Side-chain preferences of a nanobody against a MazG-like domain

The target is an NTP pyrophosphohydrolase MazG-like domain-containing protein. Its binding site spans several helices and their adjoining loops. All structures are modelled, and every gain, loss or neutral effect described here is a computational estimate rather than a measurement.

Target sequence: MIRHLIDDVIVWFHERNIAKGNGDGQVKKLLEEVYEFQEAHQNHNDFEAKDGIGDIMVVLIGYCLQRGWTIEECLQQAYDEIKTREGHVNDEGIFVKECKDGQCKI

Starting nanobody, numbered sequentially: QVQLQESGGGLVQAGGSLRLSCAASGRISSFKNIGWYRQAPGKERELVATILQVGYPVYADSVRGRFTIARDNAKNTVYLQMNSLNPEDTAVYYCNALRLTEGGDSTDEYWGQGTQVTVSS

Computed backbone of the complex, before any changes:
């Protein structure tokens, strides 16, 4: 169950005395893990890409913990915003949100 | 400076229950987490349970289903209900809290003095 794994990661951070971080180290780690994941994808290495997704998730959980958040509340906030978002899918298969009030964000 | 004061420890027979309390001298709703560690003789201190700032409880695998952590913000108190105790739960239980400083640049850590829980076989 994903919930138990998230809790186990939180316990892991506490037992290694890194729950008291302020997020700076996790942001640095996140950039490293995203780079490694990108390379795995470009090299068609499914094993390393799956590993990279897991590593990114661990970093995100740890960052949330260090900020006093749950990863669930962060995902809920994002989903609440996108669930009514209007737009279209471009030629690359990427959802592009509608421009409003002359503002377009990537 | 925040002070944490534990109470409720004691001697109990296996299968019994105890309820620990941790009273804080400051507003506990500002802590990014507050909860309990324990340390048995000759072992390293380990997390038992903690409540995150939004009220979400997290439990170590060894106590999941037996222990329940609860927070009362009005009384600035955190409780640990310990059921189905066994001798391996014997330890000093410490209240611990983490608070992110204003601005978010560092974290303050607070510890209580500890309370002994002894579970006899």
């Amino acid at each position: 169950m994903i919930r138990h794994l998230i809790d186990d990661v939180i316990v892991w951070f506490h037992e290694r005395n890194i729950a008291k971080g302020n997020g700076d180290g996790q942001v640095k780690k996140l950039l490293e893990e995203v780079y490694e994941f990108q390379e795995a994808h470009q090299n068609h290495n499914d094993f390393e890409a799956k590993d990279g997704i897991g590593d990114i998730m661990v970093v995100l959980i740890g960052y949330c913990l260090q900020r006093g958040w749950t990863i669930e509340e962060c995902l809920q906030q994002a989903y609440d915003e996108i669930k009514t978002r209007e737009g279209h899918v471009n030629d690359e298969g990427i959802f592009v949100k509608e421009c409003k009030d002359g503002q377009c964000k990537i | 400076q925040v002070q944490l004061q534990e109470s409720g420890g004691g001697l109990v027979q296996a299968g019994g229950s105890l309820r620990l309390s941790c009273a804080a001298s400051g507003r506990i709703s500002s802590f990014k987490n507050i909860g309990w560690y324990r340390q048995a003789p000759g072992k390293e201190r380990e997390l038992v349970a903690t409540i995150l700032q939004v009220g979400y409880p997290v439990y170590a695998d060894s106590v999941r289903g037996r222990f329940t952590i609860a927070r009362d913000n009005a009384k600035n108190t955190v409780y640990l209900q310990m059921n189905s105790l066994n001798p391996e739960d014997t330890a000093v239980y410490y209240c611990n809290a983490l608070r992110l400083t204003e601005g978010g640049d560092s974290t303050d850590e607070y510890w209580g003095q500890g309370t002994q829980v002894t579970v006899s076989s």

The nanobody's CDR2 and framework lie along the target helix bearing D7, I10 and H14, while CDR1 and CDR3 reach the target loops around K20 and G68. Each variant is made from the running best and compared with it.

Per the model, L52F probably enhances recognition of the target. In CDR2, leucine only grazes the target's I10, L65, W69 and T70, whereas phenylalanine settles against them and G68. The larger ring seems to fill this mostly hydrophobic patch, and the edit is carried forward.

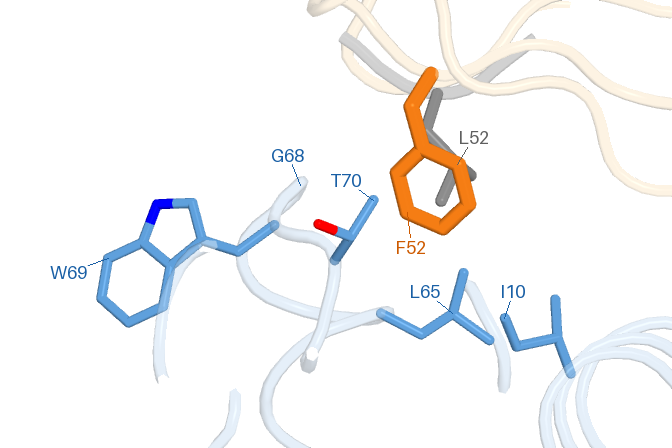
L52F beside target I10, L65, G68, W69 and T70, with the old side chain gray, the new one orange and target residues blue. These views use one predicted model apiece and draw its polar contacts as dashes; the text follows the consensus of the predictions, so the two can differ.

Carrying N33S and T107S, the binder is probably weaker than the running best. In CDR1, serine nearly loses asparagine's contact with target H14, while the CDR3 serine keeps threonine's hydrogen bond to the target's K20 backbone. Thinner packing may be responsible, though neither edit is isolated.

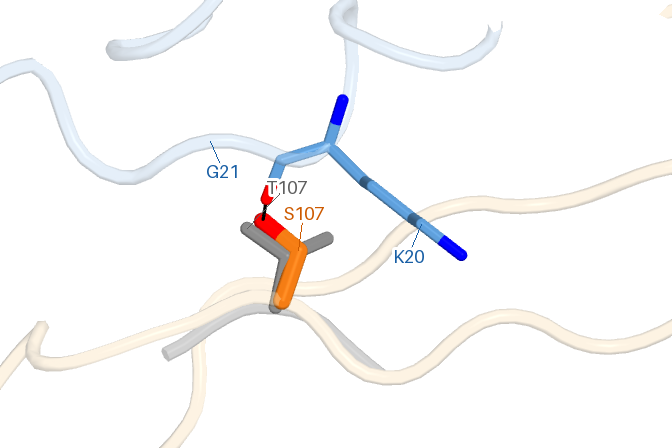
T107S beside target K20 and G21.

With K32L, the binder is predicted to grip the target far worse. The CDR1 lysine donates hydrogen bonds to the backbone of target A19 and Q66. Leucine rests against the target's R67 and G68 but has no side-chain donor, which likely explains the loss.

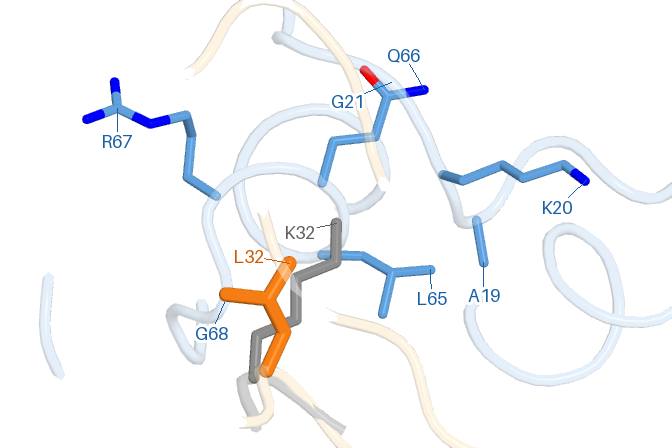
K32L beside target A19, Q66, R67 and G68.

With E109K, the binder likely ranks far below the running best. The CDR3 glutamate forms a salt bridge with target K20, and reversing its charge presumably turns attraction into repulsion. The variant cannot be placed reliably on the target, so its contacts are unknown.

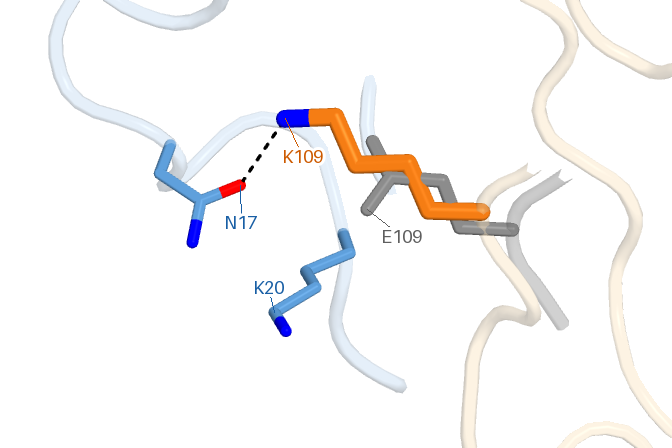
E109K with target N17 and K20.

Compared with the running best, the binder carrying T50I and Y56F shows a predicted loss of affinity. In CDR2, isoleucine touches target H14 as threonine does. Phenylalanine stays against the target's R3 and T70, but lacks the hydroxyl that bonds to R3 and D7, a plausible cost.

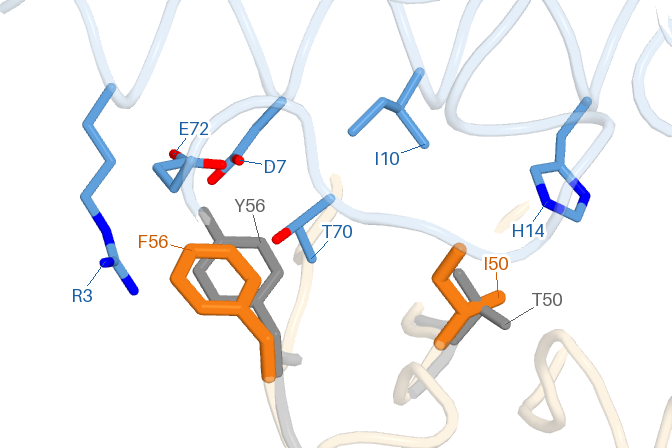
Y56F and T50I beside target R3, D7, H14 and T70.

I'd call N33I a predicted loser for binding the target. Isoleucine keeps asparagine's contact with target H14 and also reaches target L65. The contacts do not explain the decline, though a position facing histidine may prefer a polar group.

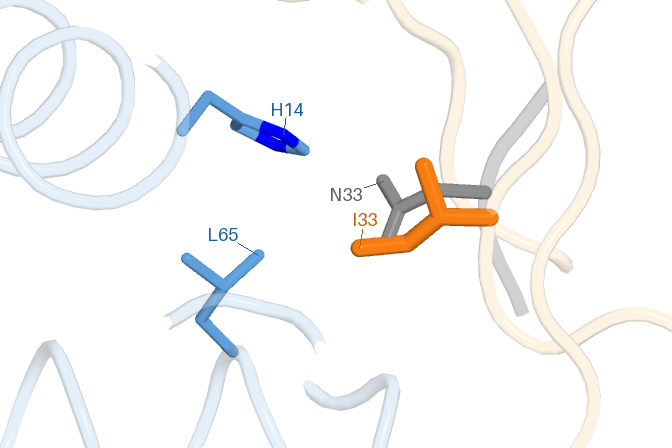
N33I beside target H14 and L65.

Per the model, combining T50A and T107D probably impairs recognition. Alanine largely withdraws from target H14, and aspartate shifts threonine's hydrogen bond from the backbone of target K20 to that of G21. Either change could be responsible.

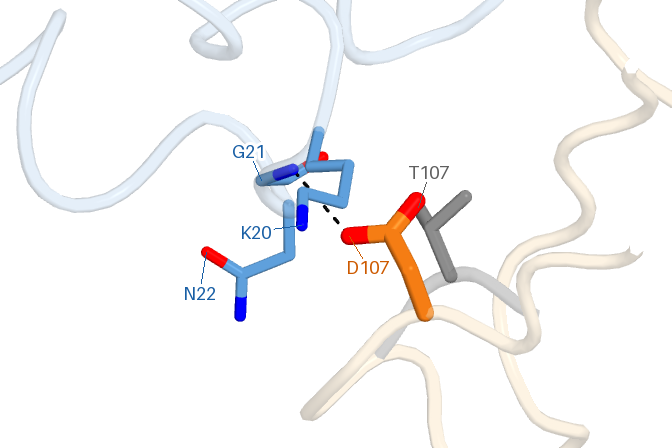
T107D beside target K20, G21 and N22.

Carrying F52W and Y59W, the binder is probably far weaker than the running best. In CDR2, the phenylalanine is well seated on the hydrophobic patch, while the tyrosine only skims target V11. No trustworthy arrangement emerges for the variant, so crowding by either tryptophan is conjecture.

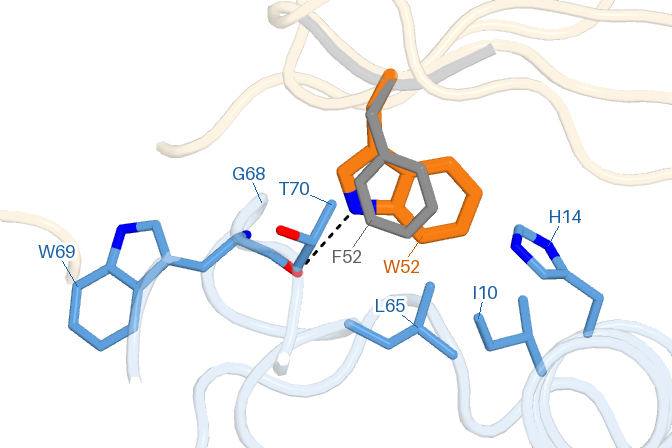
F52W with target I10, L65, W69 and T70.

With F52L and T107V, the binder is expected to grip the target far worse. Leucine again makes only glancing contact around target I10 and W69. Valine touches the target's K20 and N22 but cannot make threonine's hydrogen bond. Both losses may contribute.

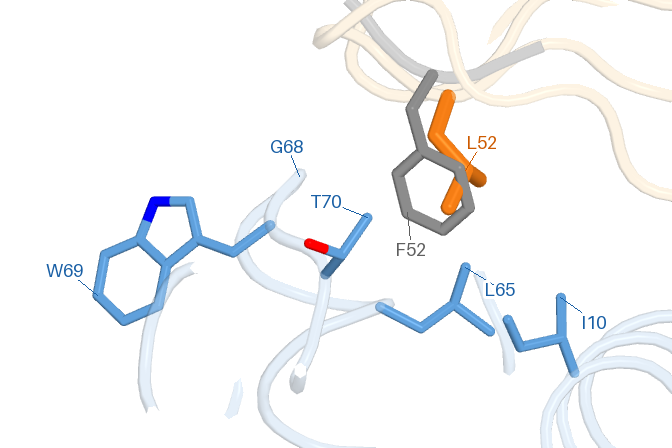
F52L beside target I10, L65, W69 and T70.

With N33D and Y59I, the binder likely ranks above the running best. Aspartate turns simple contact with target H14 into a hydrogen bond, a natural pairing of carboxylate and histidine. Isoleucine brushes target D7, where tyrosine brushes target V11. The new bond is a plausible cause, but credit cannot be divided, and both edits are kept.

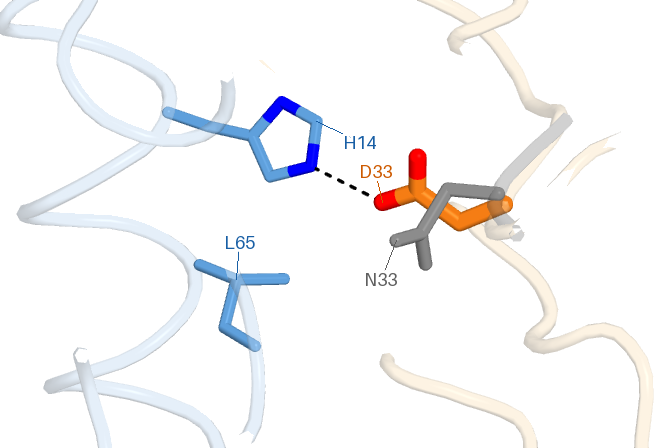
N33D beside target H14 and L65.

Relative to the running best, the binder carrying T50S and Y56L shows a computed loss of affinity. Serine, like threonine, hardly reaches target H14. Leucine retains contact with target T70 but gives up tyrosine's hydrogen bonds to target R3 and D7, again suggesting that this position needs polarity.

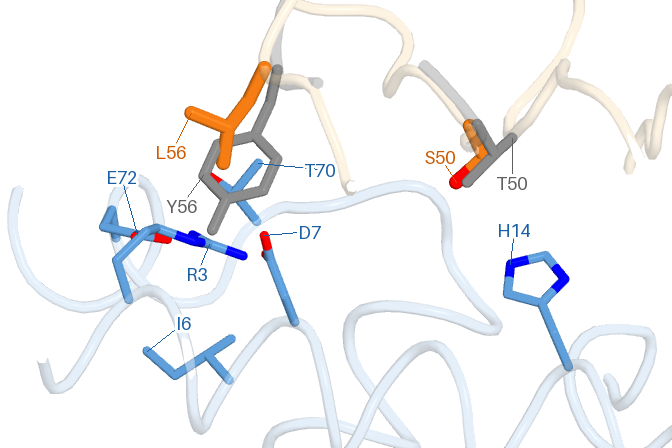
Y56L and T50S with target R3, D7, H14 and T70.

I'd call the pairing of L100K and D105R a predicted loser for binding. In CDR3, lysine abandons leucine's contact with target R67, perhaps repelled by its charge, and only grazes target Q66. Arginine trades a backbone hydrogen bond with target N22 for a salt bridge with target D24, which does not rescue the pair.

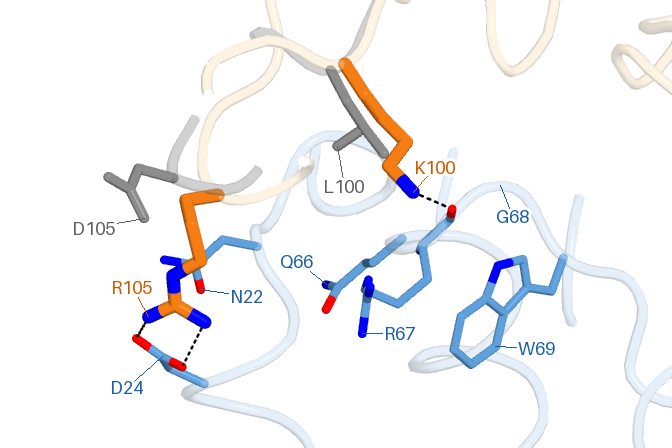
L100K and D105R with target N22, D24, Q66 and R67.

Per the model, Y56F together with N96L probably impairs recognition. Phenylalanine gains contact with target E72 but again forfeits the hydrogen bonds to target R3 and D7. Position 96 in CDR3 remains marginal to target H14 with either residue, so suspicion falls on the missing hydroxyl.

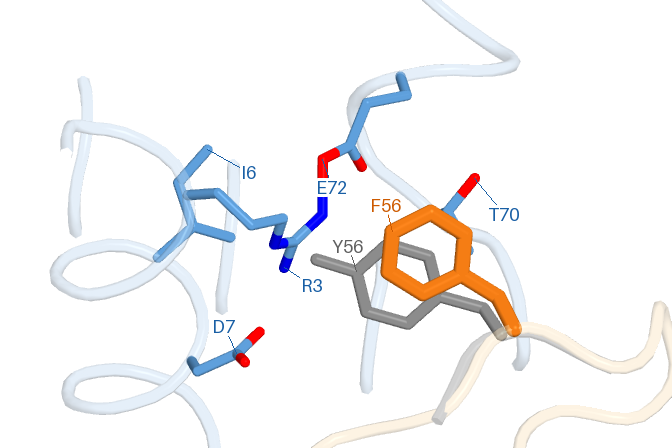
Y56F beside target R3, D7, T70 and E72.

Carrying Y56R and L100I, the binder is probably stronger than the running best. Arginine preserves contact with the target's R3 and T70 and replaces tyrosine's hydrogen bonds with salt bridges to target D7 and E72. These may outweigh the like charge of nearby R3. Isoleucine lies against target R67 as leucine does. Neither edit is isolated, and both are carried forward.

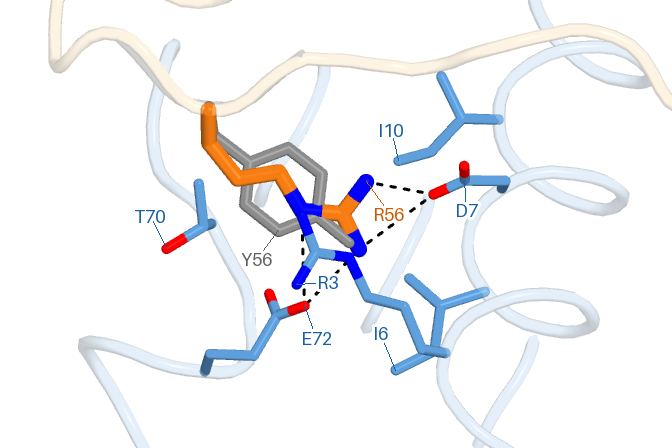
Y56R beside target R3, D7, T70 and E72.

With G104H, the binder is predicted to grip the target about as well as before. Glycine and histidine alike scarcely reach target N22, suggesting that this CDR3 position is peripheral. The edit is not retained.

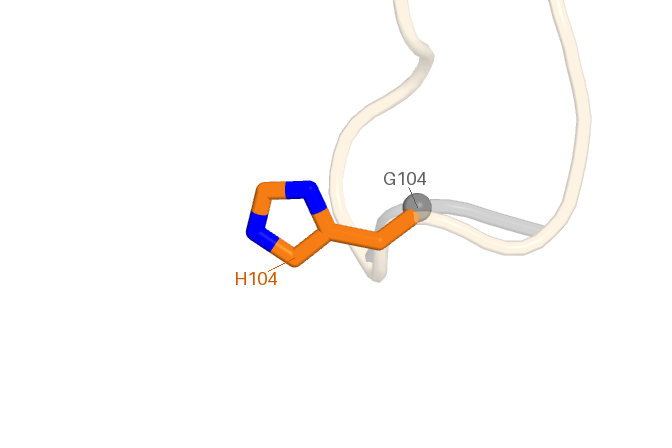
G104H, with no target residue close enough to be drawn.

With D33E and F52W, the binder likely ranks far below the running best. Glutamate still hydrogen-bonds to target H14, and tryptophan covers the hydrophobic patch except for target G68. However, the framework's Y37 and L47 lose hydrogen bonds to the backbone of target H14 and E15, so the larger side chains may displace the binder.

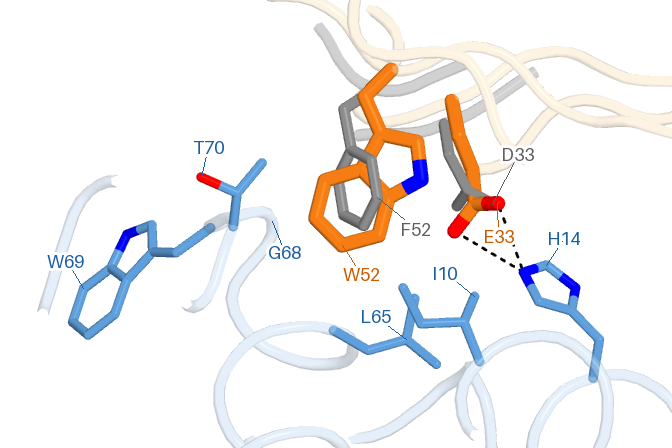
F52W and D33E beside target I10, H14, L65 and W69.

Compared with the running best, the binder carrying E109R shows a large predicted loss of affinity. The salt bridge to target K20 disappears, arginine only skirts the target's H14, A19 and K20, and the binder's K32 loses its hydrogen bonds. As with lysine, positive charge seems poorly suited to facing K20.

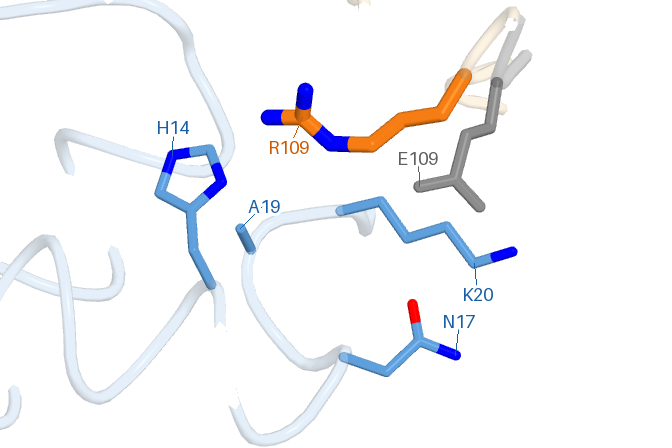
E109R with target H14, A19 and K20.

I'd call K32P with D105N a heavy loser for predicted binding. Proline cannot reproduce lysine's hydrogen bonds to the backbone of target A19 and L65, and touches only target G68. Position 105 stays at the fringe of target N22 before and after, making proline the likelier cause.

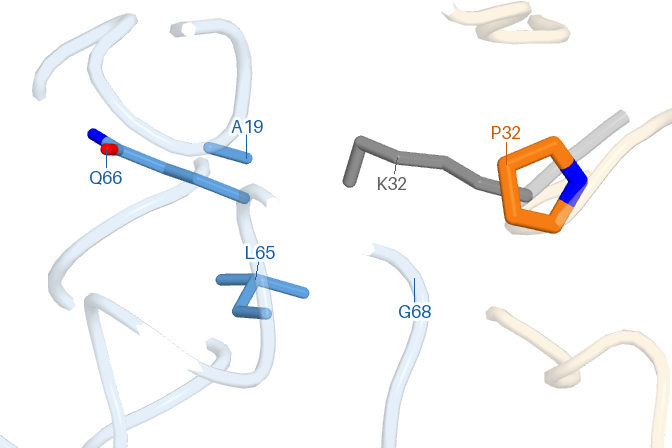
K32P beside target A19, L65, Q66 and G68.

Per the model, F52K with V58I probably impairs recognition severely. Lysine keeps only target T70 from phenylalanine's patch, while isoleucine in CDR2 meets target D7 and I10 just as valine does. Replacing a ring with a charge on a hydrophobic surface is the probable cost.

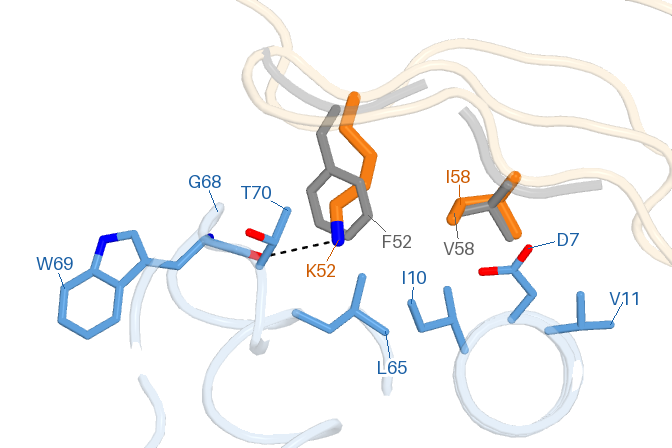
F52K and V58I beside target D7, I10, L65, W69 and T70.

The best design overall carries N33D, L52F, Y56R, Y59I and L100I. It is predicted to bind far better than the starting nanobody, and its interface is modelled with confidence.

Final sequence: QVQLQESGGGLVQAGGSLRLSCAASGRISSFKDIGWYRQAPGKERELVATIFQVGRPVIADSVRGRFTIARDNAKNTVYLQMNSLNPEDTAVYYCNALRITEGGDSTDEYWGQGTQVTVSS

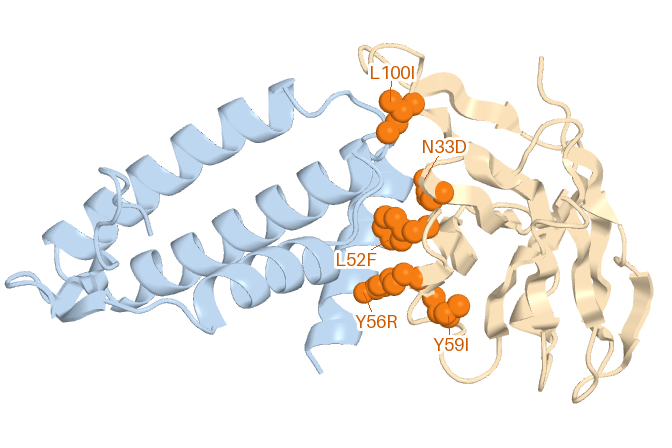
The final complex, with the target pale blue, the binder pale orange and side chains that differ from the start as orange spheres.

For this target, the predictions favor an interface carried chiefly by binder positions 32, 52 and 109. These call for a lysine donating hydrogen bonds to the target backbone at A19 and around L65, a phenylalanine on the patch around target I10 and W69, and a glutamate opposite target K20. On the less direct evidence of paired edits, they also favor aspartate at 33 facing target H14, arginine at 56 bridging target D7 and E72, an aliphatic residue at 100 against target R67, and threonine at 107.

They disfavor positive charge at 109, loss of the donor at 32, and isoleucine at 33. Variants with a nonpolar residue at 56, or with leucine, lysine or tryptophan at 52, also fare worse. Extra contacts are not sufficient in themselves: the predictions reward side chains whose size and polarity match the surface they face.